The target is a DUF2087 domain-containing protein.

Target sequence: MTEKPLTHKQALAAVIQALGGSWDTERAMLALRVAGYWPPDDEAAGKEARRNLRELADDGLIVRPESDQAVYRLA

Starting nanobody, numbered sequentially along the chain: QGQLVESGGGLVQPGGSLRLSCADAGSTFSLAALGWYRQAPGKERELVARIGFIGNTEYADFVKGRFTISRDNAKSTLYLQMNSLKPEDTAMYYCAKRVFSRDGSSYDYWGQGTRVTVSA

Modelled complex:
Amino acid sequence: MTEKPLTHKQALAAVIQALGGSWDTERAMLALRVAGYWPPDDEAAGKEARRNLRELADDGLIVRPESDQAVYRLA
Amino acid sequence: QGQLVESGGGLVQPGGSLRLSCADAGSTFSLAALGWYRQAPGKERELVARIGFIGNTEYADFVKGRFTISRDNAKSTLYLQMNSLKPEDTAMYYCAKRVFSRDGSSYDYWGQGTRVTVSA
Repeated sequence: MTEKPLTHKQALAAVIQALGGSWDTERAMLALRVAGYWPPDDEAAGKEARRNLRELADDGLIVRPESDQAVYRLA
Repeated sequence: QGQLVESGGGLVQPGGSLRLSCADAGSTFSLAALGWYRQAPGKERELVARIGFIGNTEYADFVKGRFTISRDNAKSTLYLQMNSLKPEDTAMYYCAKRVFSRDGSSYDYWGQGTRVTVSA
């Protein structure tokens, strides 16, 4: 079964783990759009992307190498 | 090279049904956004339905419950079940896949299309 629902957090984690690299809000927004999150405006999309990046960082999956920048990478 | 192959098109009478399939011979299907588009002669290509990799779907207004998009990640195949077909559904139907690359950009891949003709 390949249509099992994923949360936005799980979807973003899957893409980050598959691709690696650096993740800012814009890249996370694009990933969530590809996952199927289609909000009416970019403000909502940005808020959801930032929330999920923070949660993944709280979980320890990703870190901010530069504390003064909102760019993440795999821990 | 195009990695998507559509099938299942054909000639059908109004009110009939067809099931389109789109097989992906490439990679990354399970993390791709997928969609069906159509283009009738003399018209611009238009979205029919799309499905994200978490399973959320969206349909064009003209579909209104007649078509169902689905995906089977184990078989790397996208489907479109088309019911209650009308002459205005006559078009070339294309599948499309959007994936991320490792360089941070996204790429769109398109099939060559399968023809659907709905006529009395």

All structures and binding effects described here were computed, not measured.

The first design combined G52A and I54N in the binder's CDR2 loop. Gly52 had grazed target Val34, Ala35, Gly36 and Trp38, while Ile54 had rested against target Leu6 and Ala35, sharing a backbone hydrogen bond with the latter. Judged against the starting design, the predicted hold on the target was far looser. No reliable bound structure emerged, and the two effects could not be separated.

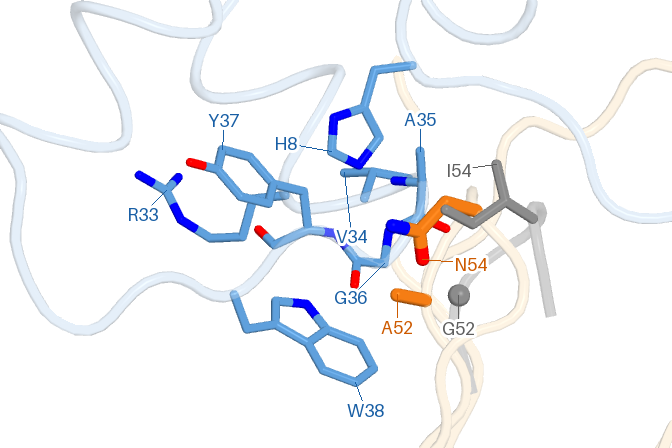
G52A and I54N overlaid on the earlier pose near target Ala35 and Trp38, with old side chains gray, new ones orange and target residues blue. Dashes in these pictures mark polar contacts in a single prediction; the text counts only contacts that most of the models share.

The mutation I54V trimmed one carbon from the side chain touching target Leu6 and Ala35. Once it was introduced, the nanobody became a weaker predicted binder. Val54 kept the local contacts, but binder Arg102 lost its hydrogen bond to the backbone of target Ala18, a distant change that may have contributed.

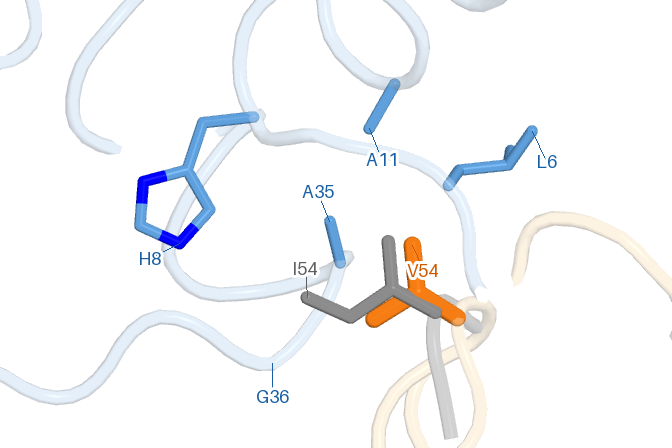
I54V beside target Leu6 and Ala35.

G52Y and I54Y put tyrosines in place of the glycine near target Gly36 and the isoleucine against target Leu6. Placed in the starting design, they shifted computed binding very unfavorably. The complex could not be modelled with confidence; two aromatic rings may have been too bulky for a loop so close to the target.

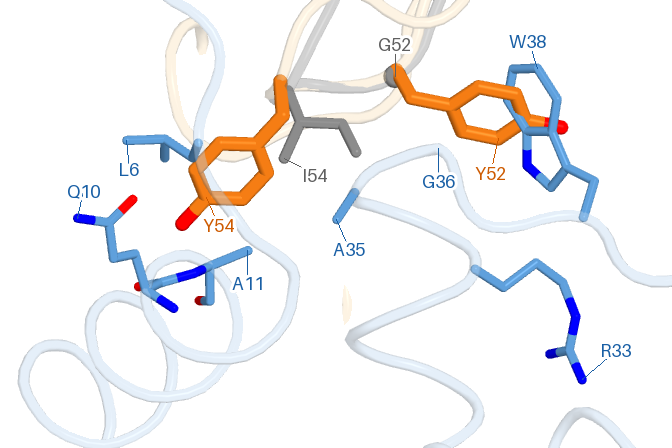
G52Y and I54Y overlaid on the earlier pose near target Leu6, Ala35 and Trp38.

I54F changed only the isoleucine that met target Leu6 and Ala35. Predicted binding under this mutation was severely impaired, and no dependable pose was found. Hydrophobicity alone was apparently insufficient here, perhaps because a rigid ring did not fit.

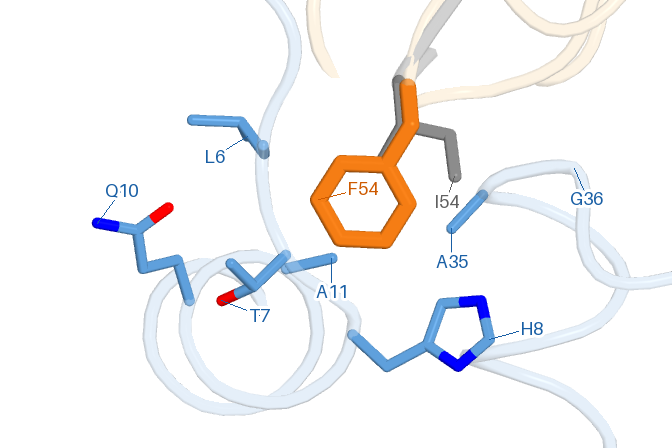
I54F overlaid on the earlier pose near target Leu6, Ala11 and Ala35.

The next design paired A32G, at a CDR1 alanine that brushed target Val34, with I54L, at the contact with target Leu6 and Ala35. The pair made for a much worse predicted binder, whose placement was uncertain. Glycine may have loosened CDR1, or leucine's different branching may have disturbed CDR2.

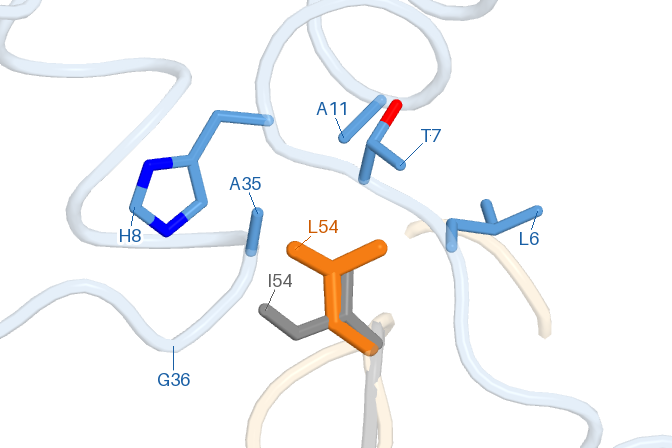
I54L overlaid on the earlier pose near target Leu6 and Ala35.

A33I enlarged a CDR1 residue lying against target Val34, while G104E added a charge where CDR3 skimmed target Arg27. Compared with the starting design, the computed grip was far looser. Without a trustworthy structure, crowding by isoleucine could not be distinguished from the loss of glycine's backbone freedom.

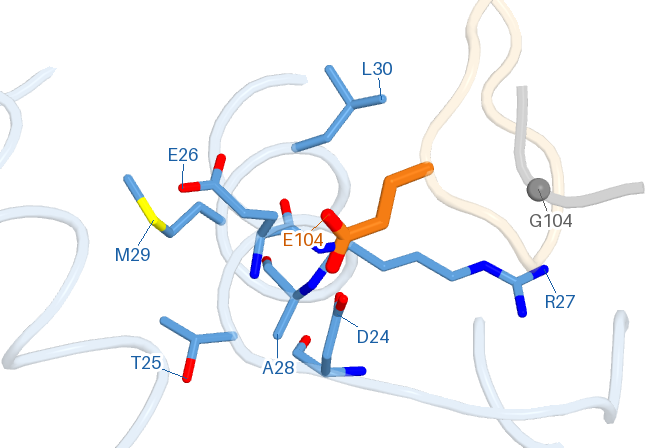
G104E overlaid on the earlier pose near target Asp24, Glu26 and Arg27.

R50F and R102G removed two binder arginines. Arg50 had leaned on target Trp38, and Arg102 had touched target Leu19 and hydrogen-bonded to the Ala18 backbone. With both mutations, the nanobody became a much weaker predicted binder, with no convincing pose. Disturbing two separate contact patches at once was a plausible cause.

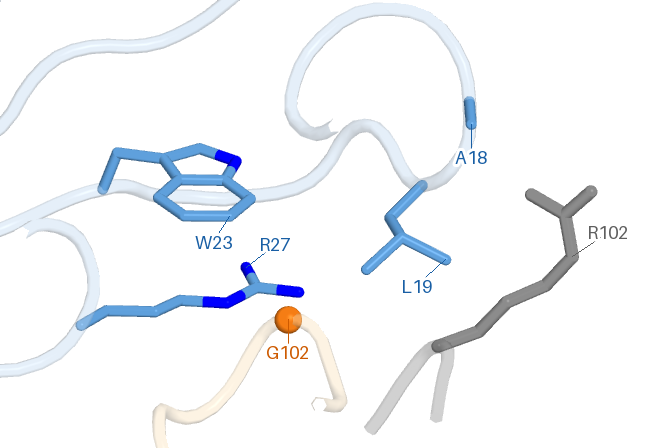
R102G overlaid on the earlier pose near target Ala18 and Leu19.

G52K placed a long, charged side chain where glycine had skirted target Val34, Ala35, Gly36 and Trp38. It shifted modelled binding sharply for the worse, leaving the bound arrangement unresolved. Together with the alanine and tyrosine designs, this suggested little room for a side chain at position 52.

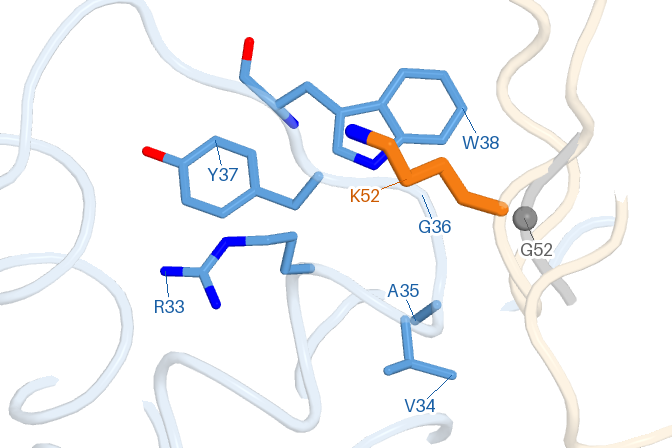
G52K overlaid on the earlier pose near target Arg33 through Trp38.

S101D altered a CDR3 serine only marginally in contact with target Leu19 and Arg27. Predicted binding was roughly preserved, and the starting design remained the best design so far. Asp101 stayed peripheral, which probably explained the tolerance. Binder Arg102 again lost its bond to target Ala18, so that loss alone seemed unlikely to explain the I54V result.

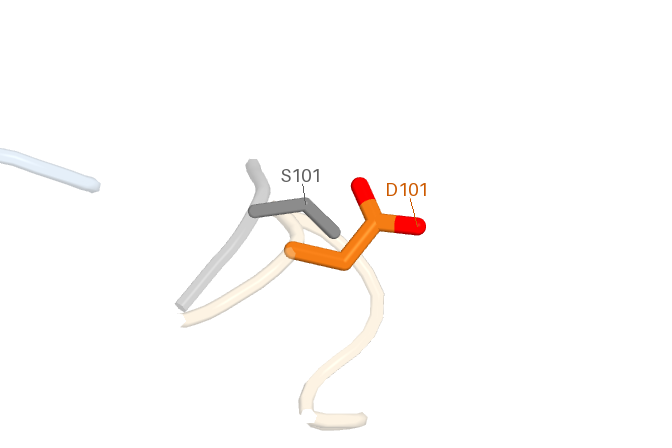
S101D, with no target residue near enough to be drawn.

I54S put a small hydroxyl-bearing residue in place of the isoleucine against target Leu6 and Ala35. It made for a far better predicted binder and was carried forward. Ser54 retained the packing and the backbone bond to Ala35, while adding a backbone-to-backbone bond with Leu6 and a further hydrogen bond to the Ala35 backbone. Serine probably let the loop settle closer while offering its hydroxyl to the target's main chain, something valine could not do.

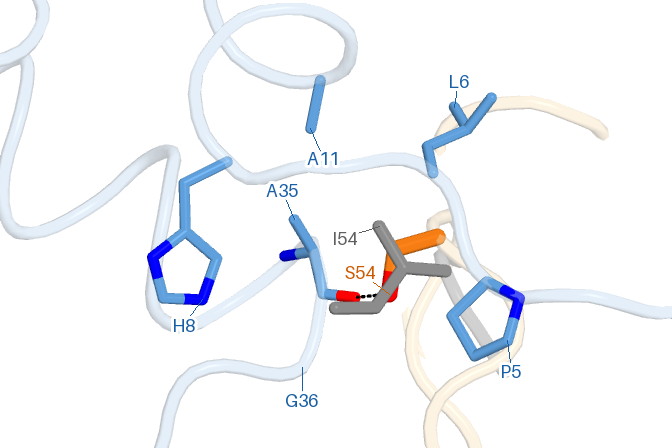
I54S beside target Leu6, Ala35 and Gly36.

In the Ser54 design, A33P replaced the alanine resting on target Val34. Judged against the best design so far, the predicted hold was far looser, and no pose was credible. Proline lacks an amide hydrogen and restricts the backbone, so it may have distorted the end of CDR1.

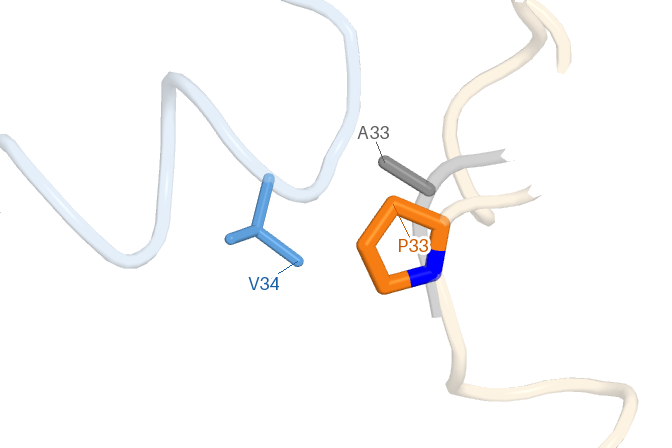
A33P beside target Val34.

A33L and R98E together changed two binder residues that both touched target Val34. Once they were introduced, the nanobody became a tighter predicted binder, and both were kept alongside Ser54. Leu33 reached target Trp38 as well as Val34, Glu98 formed a salt bridge with target Arg33, and binder Phe53 gained contact with target Leu6. Fuller packing and complementary charge were both plausible contributors, but neither mutation was tested alone.

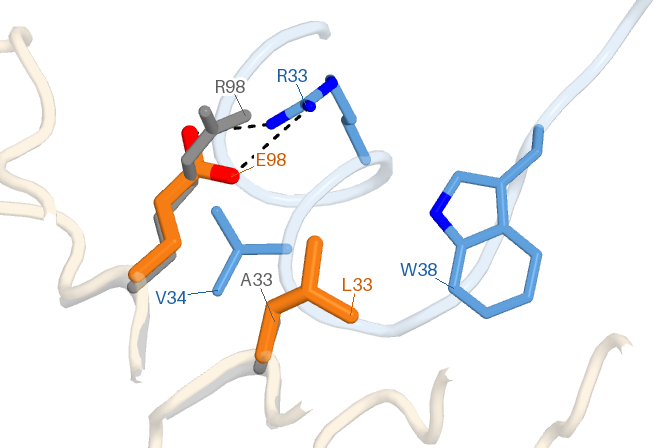
A33L and R98E beside target Arg33, Val34 and Trp38.

F53L replaced a CDR2 phenylalanine that nestled among target Leu6, Ala11, Val15, Val34 and Ala35 and made backbone hydrogen bonds with the last two. Placed in the best design so far, it shifted computed binding very unfavorably. No reliable complex was obtained, but leucine was probably too small to span the hydrophobic surface that the ring had covered.

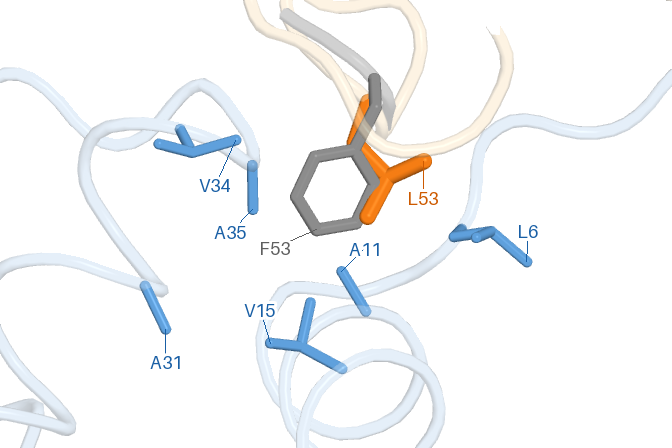
F53L among target Leu6, Ala11, Val15, Val34 and Ala35.

S54I restored isoleucine where serine had hydrogen-bonded to target Leu6 and Ala35. Predicted binding under this reversion was impaired, so Ser54 stayed. Ile54 kept the packing and one backbone bond to Ala35 but lost the additional bonds, supporting the inference that serine's advantage lay in hydrogen bonding.

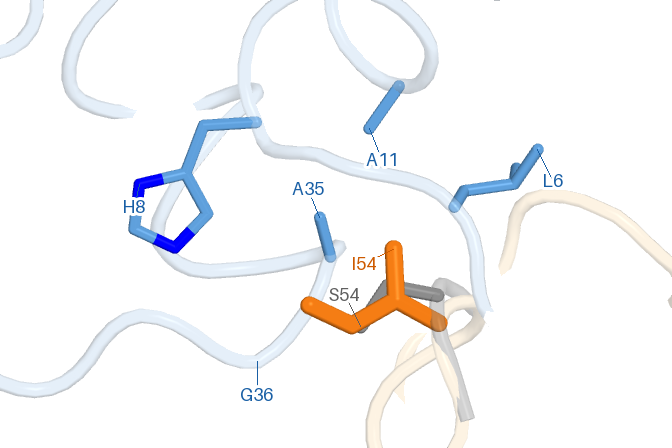
S54I beside target Leu6 and Ala35.

N56R lengthened a CDR2 residue that had touched target Gly36 and hydrogen-bonded to its backbone. It made for an essentially unchanged binder in the prediction and was not retained. Arg56 still met Gly36, but the hydrogen bond disappeared, as did the contact between binder Phe53 and target Leu6. Neither interaction therefore appeared essential.

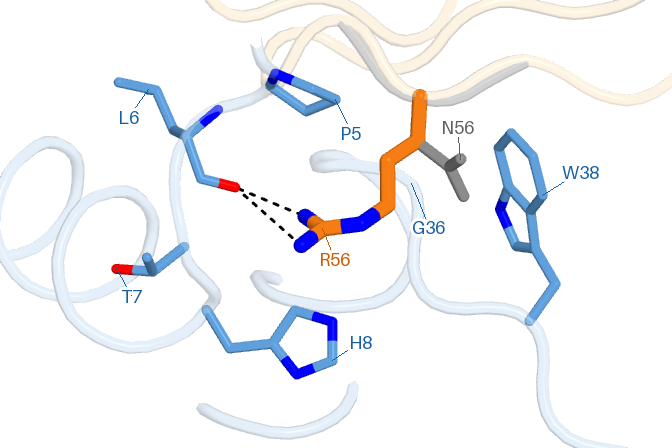
N56R near target Leu6, Gly36 and Trp38.

F100L changed a CDR3 ring that lay against the target's Val15, Leu19, Trp23, Arg27, Leu30 and Ala31. Relative to the best design so far, the predicted hold was firmer, and the mutation was kept. Leu100 gave up Trp23 and Arg27 but gained Val34. Binder Leu31 now touched target Val15, and a backbone hydrogen bond to target Arg27 passed from binder Arg102 to Ser101. Leucine's shape may have fitted this largely aliphatic, helical surface better than a flat ring.

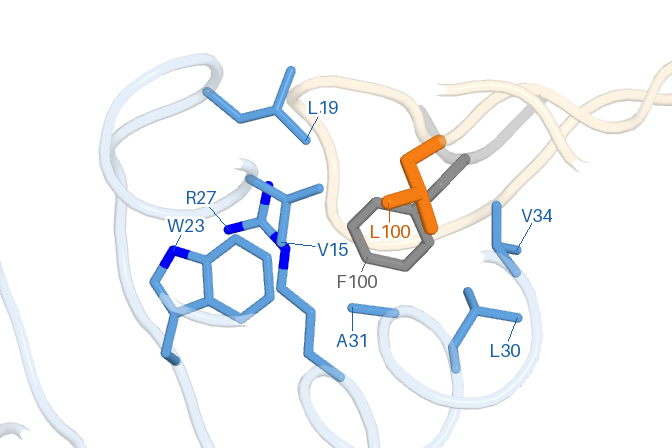
F100L among target Val15, Leu19, Leu30, Ala31 and Val34.

L33P replaced the leucine then in contact with target Val34. With proline introduced, the nanobody became a far weaker predicted binder and could not be confidently positioned. Because proline had done similar harm in place of alanine, backbone distortion seemed a likelier cause than lost bulk alone.

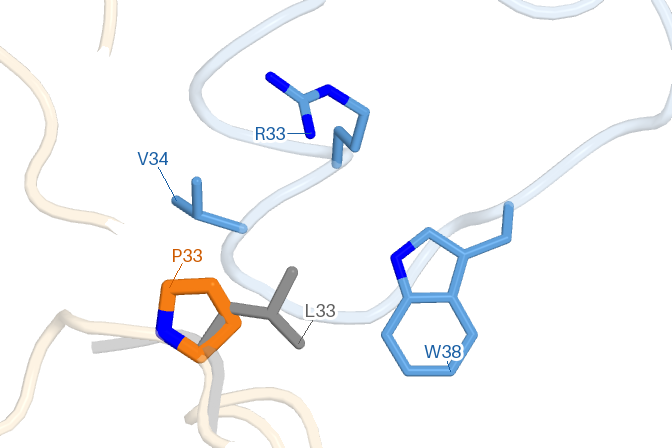
L33P near target Arg33, Val34 and Trp38.

The best design overall carried A33L, I54S, R98E and F100L. It had a confidently modelled interface and was predicted to bind far better than the starting nanobody.

Final sequence: QGQLVESGGGLVQPGGSLRLSCADAGSTFSLALLGWYRQAPGKERELVARIGFSGNTEYADFVKGRFTISRDNAKSTLYLQMNSLKPEDTAMYYCAKEVLSRDGSSYDYWGQGTRVTVSA

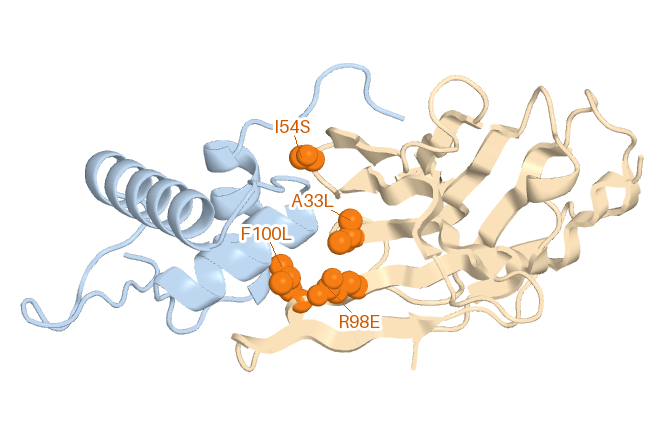
The whole final complex, with the target pale blue, the binder pale orange and the side chains that differ from the start as orange spheres.

The predictions favored a binder that covered the target's hydrophobic helices and hydrogen-bonded to the neighboring backbone. In CDR2, this meant an aromatic Phe53 over target Ala11, Val15, Val34 and Ala35, a small, polar Ser54 bonding to target Leu6 and Ala35, and glycine at position 52. In CDR3, aliphatic Leu100 was preferred to phenylalanine. Leu33 against target Val34 and acidic Glu98 opposite target Arg33 were favored as a pair, while binder positions 56 and 101 each tolerated the one substitution tried. The predictions argued against proline at binder position 33, lysine at 52, leucine at 53, hydrophobic side chains at 54, and removing Arg50 and Arg102 together.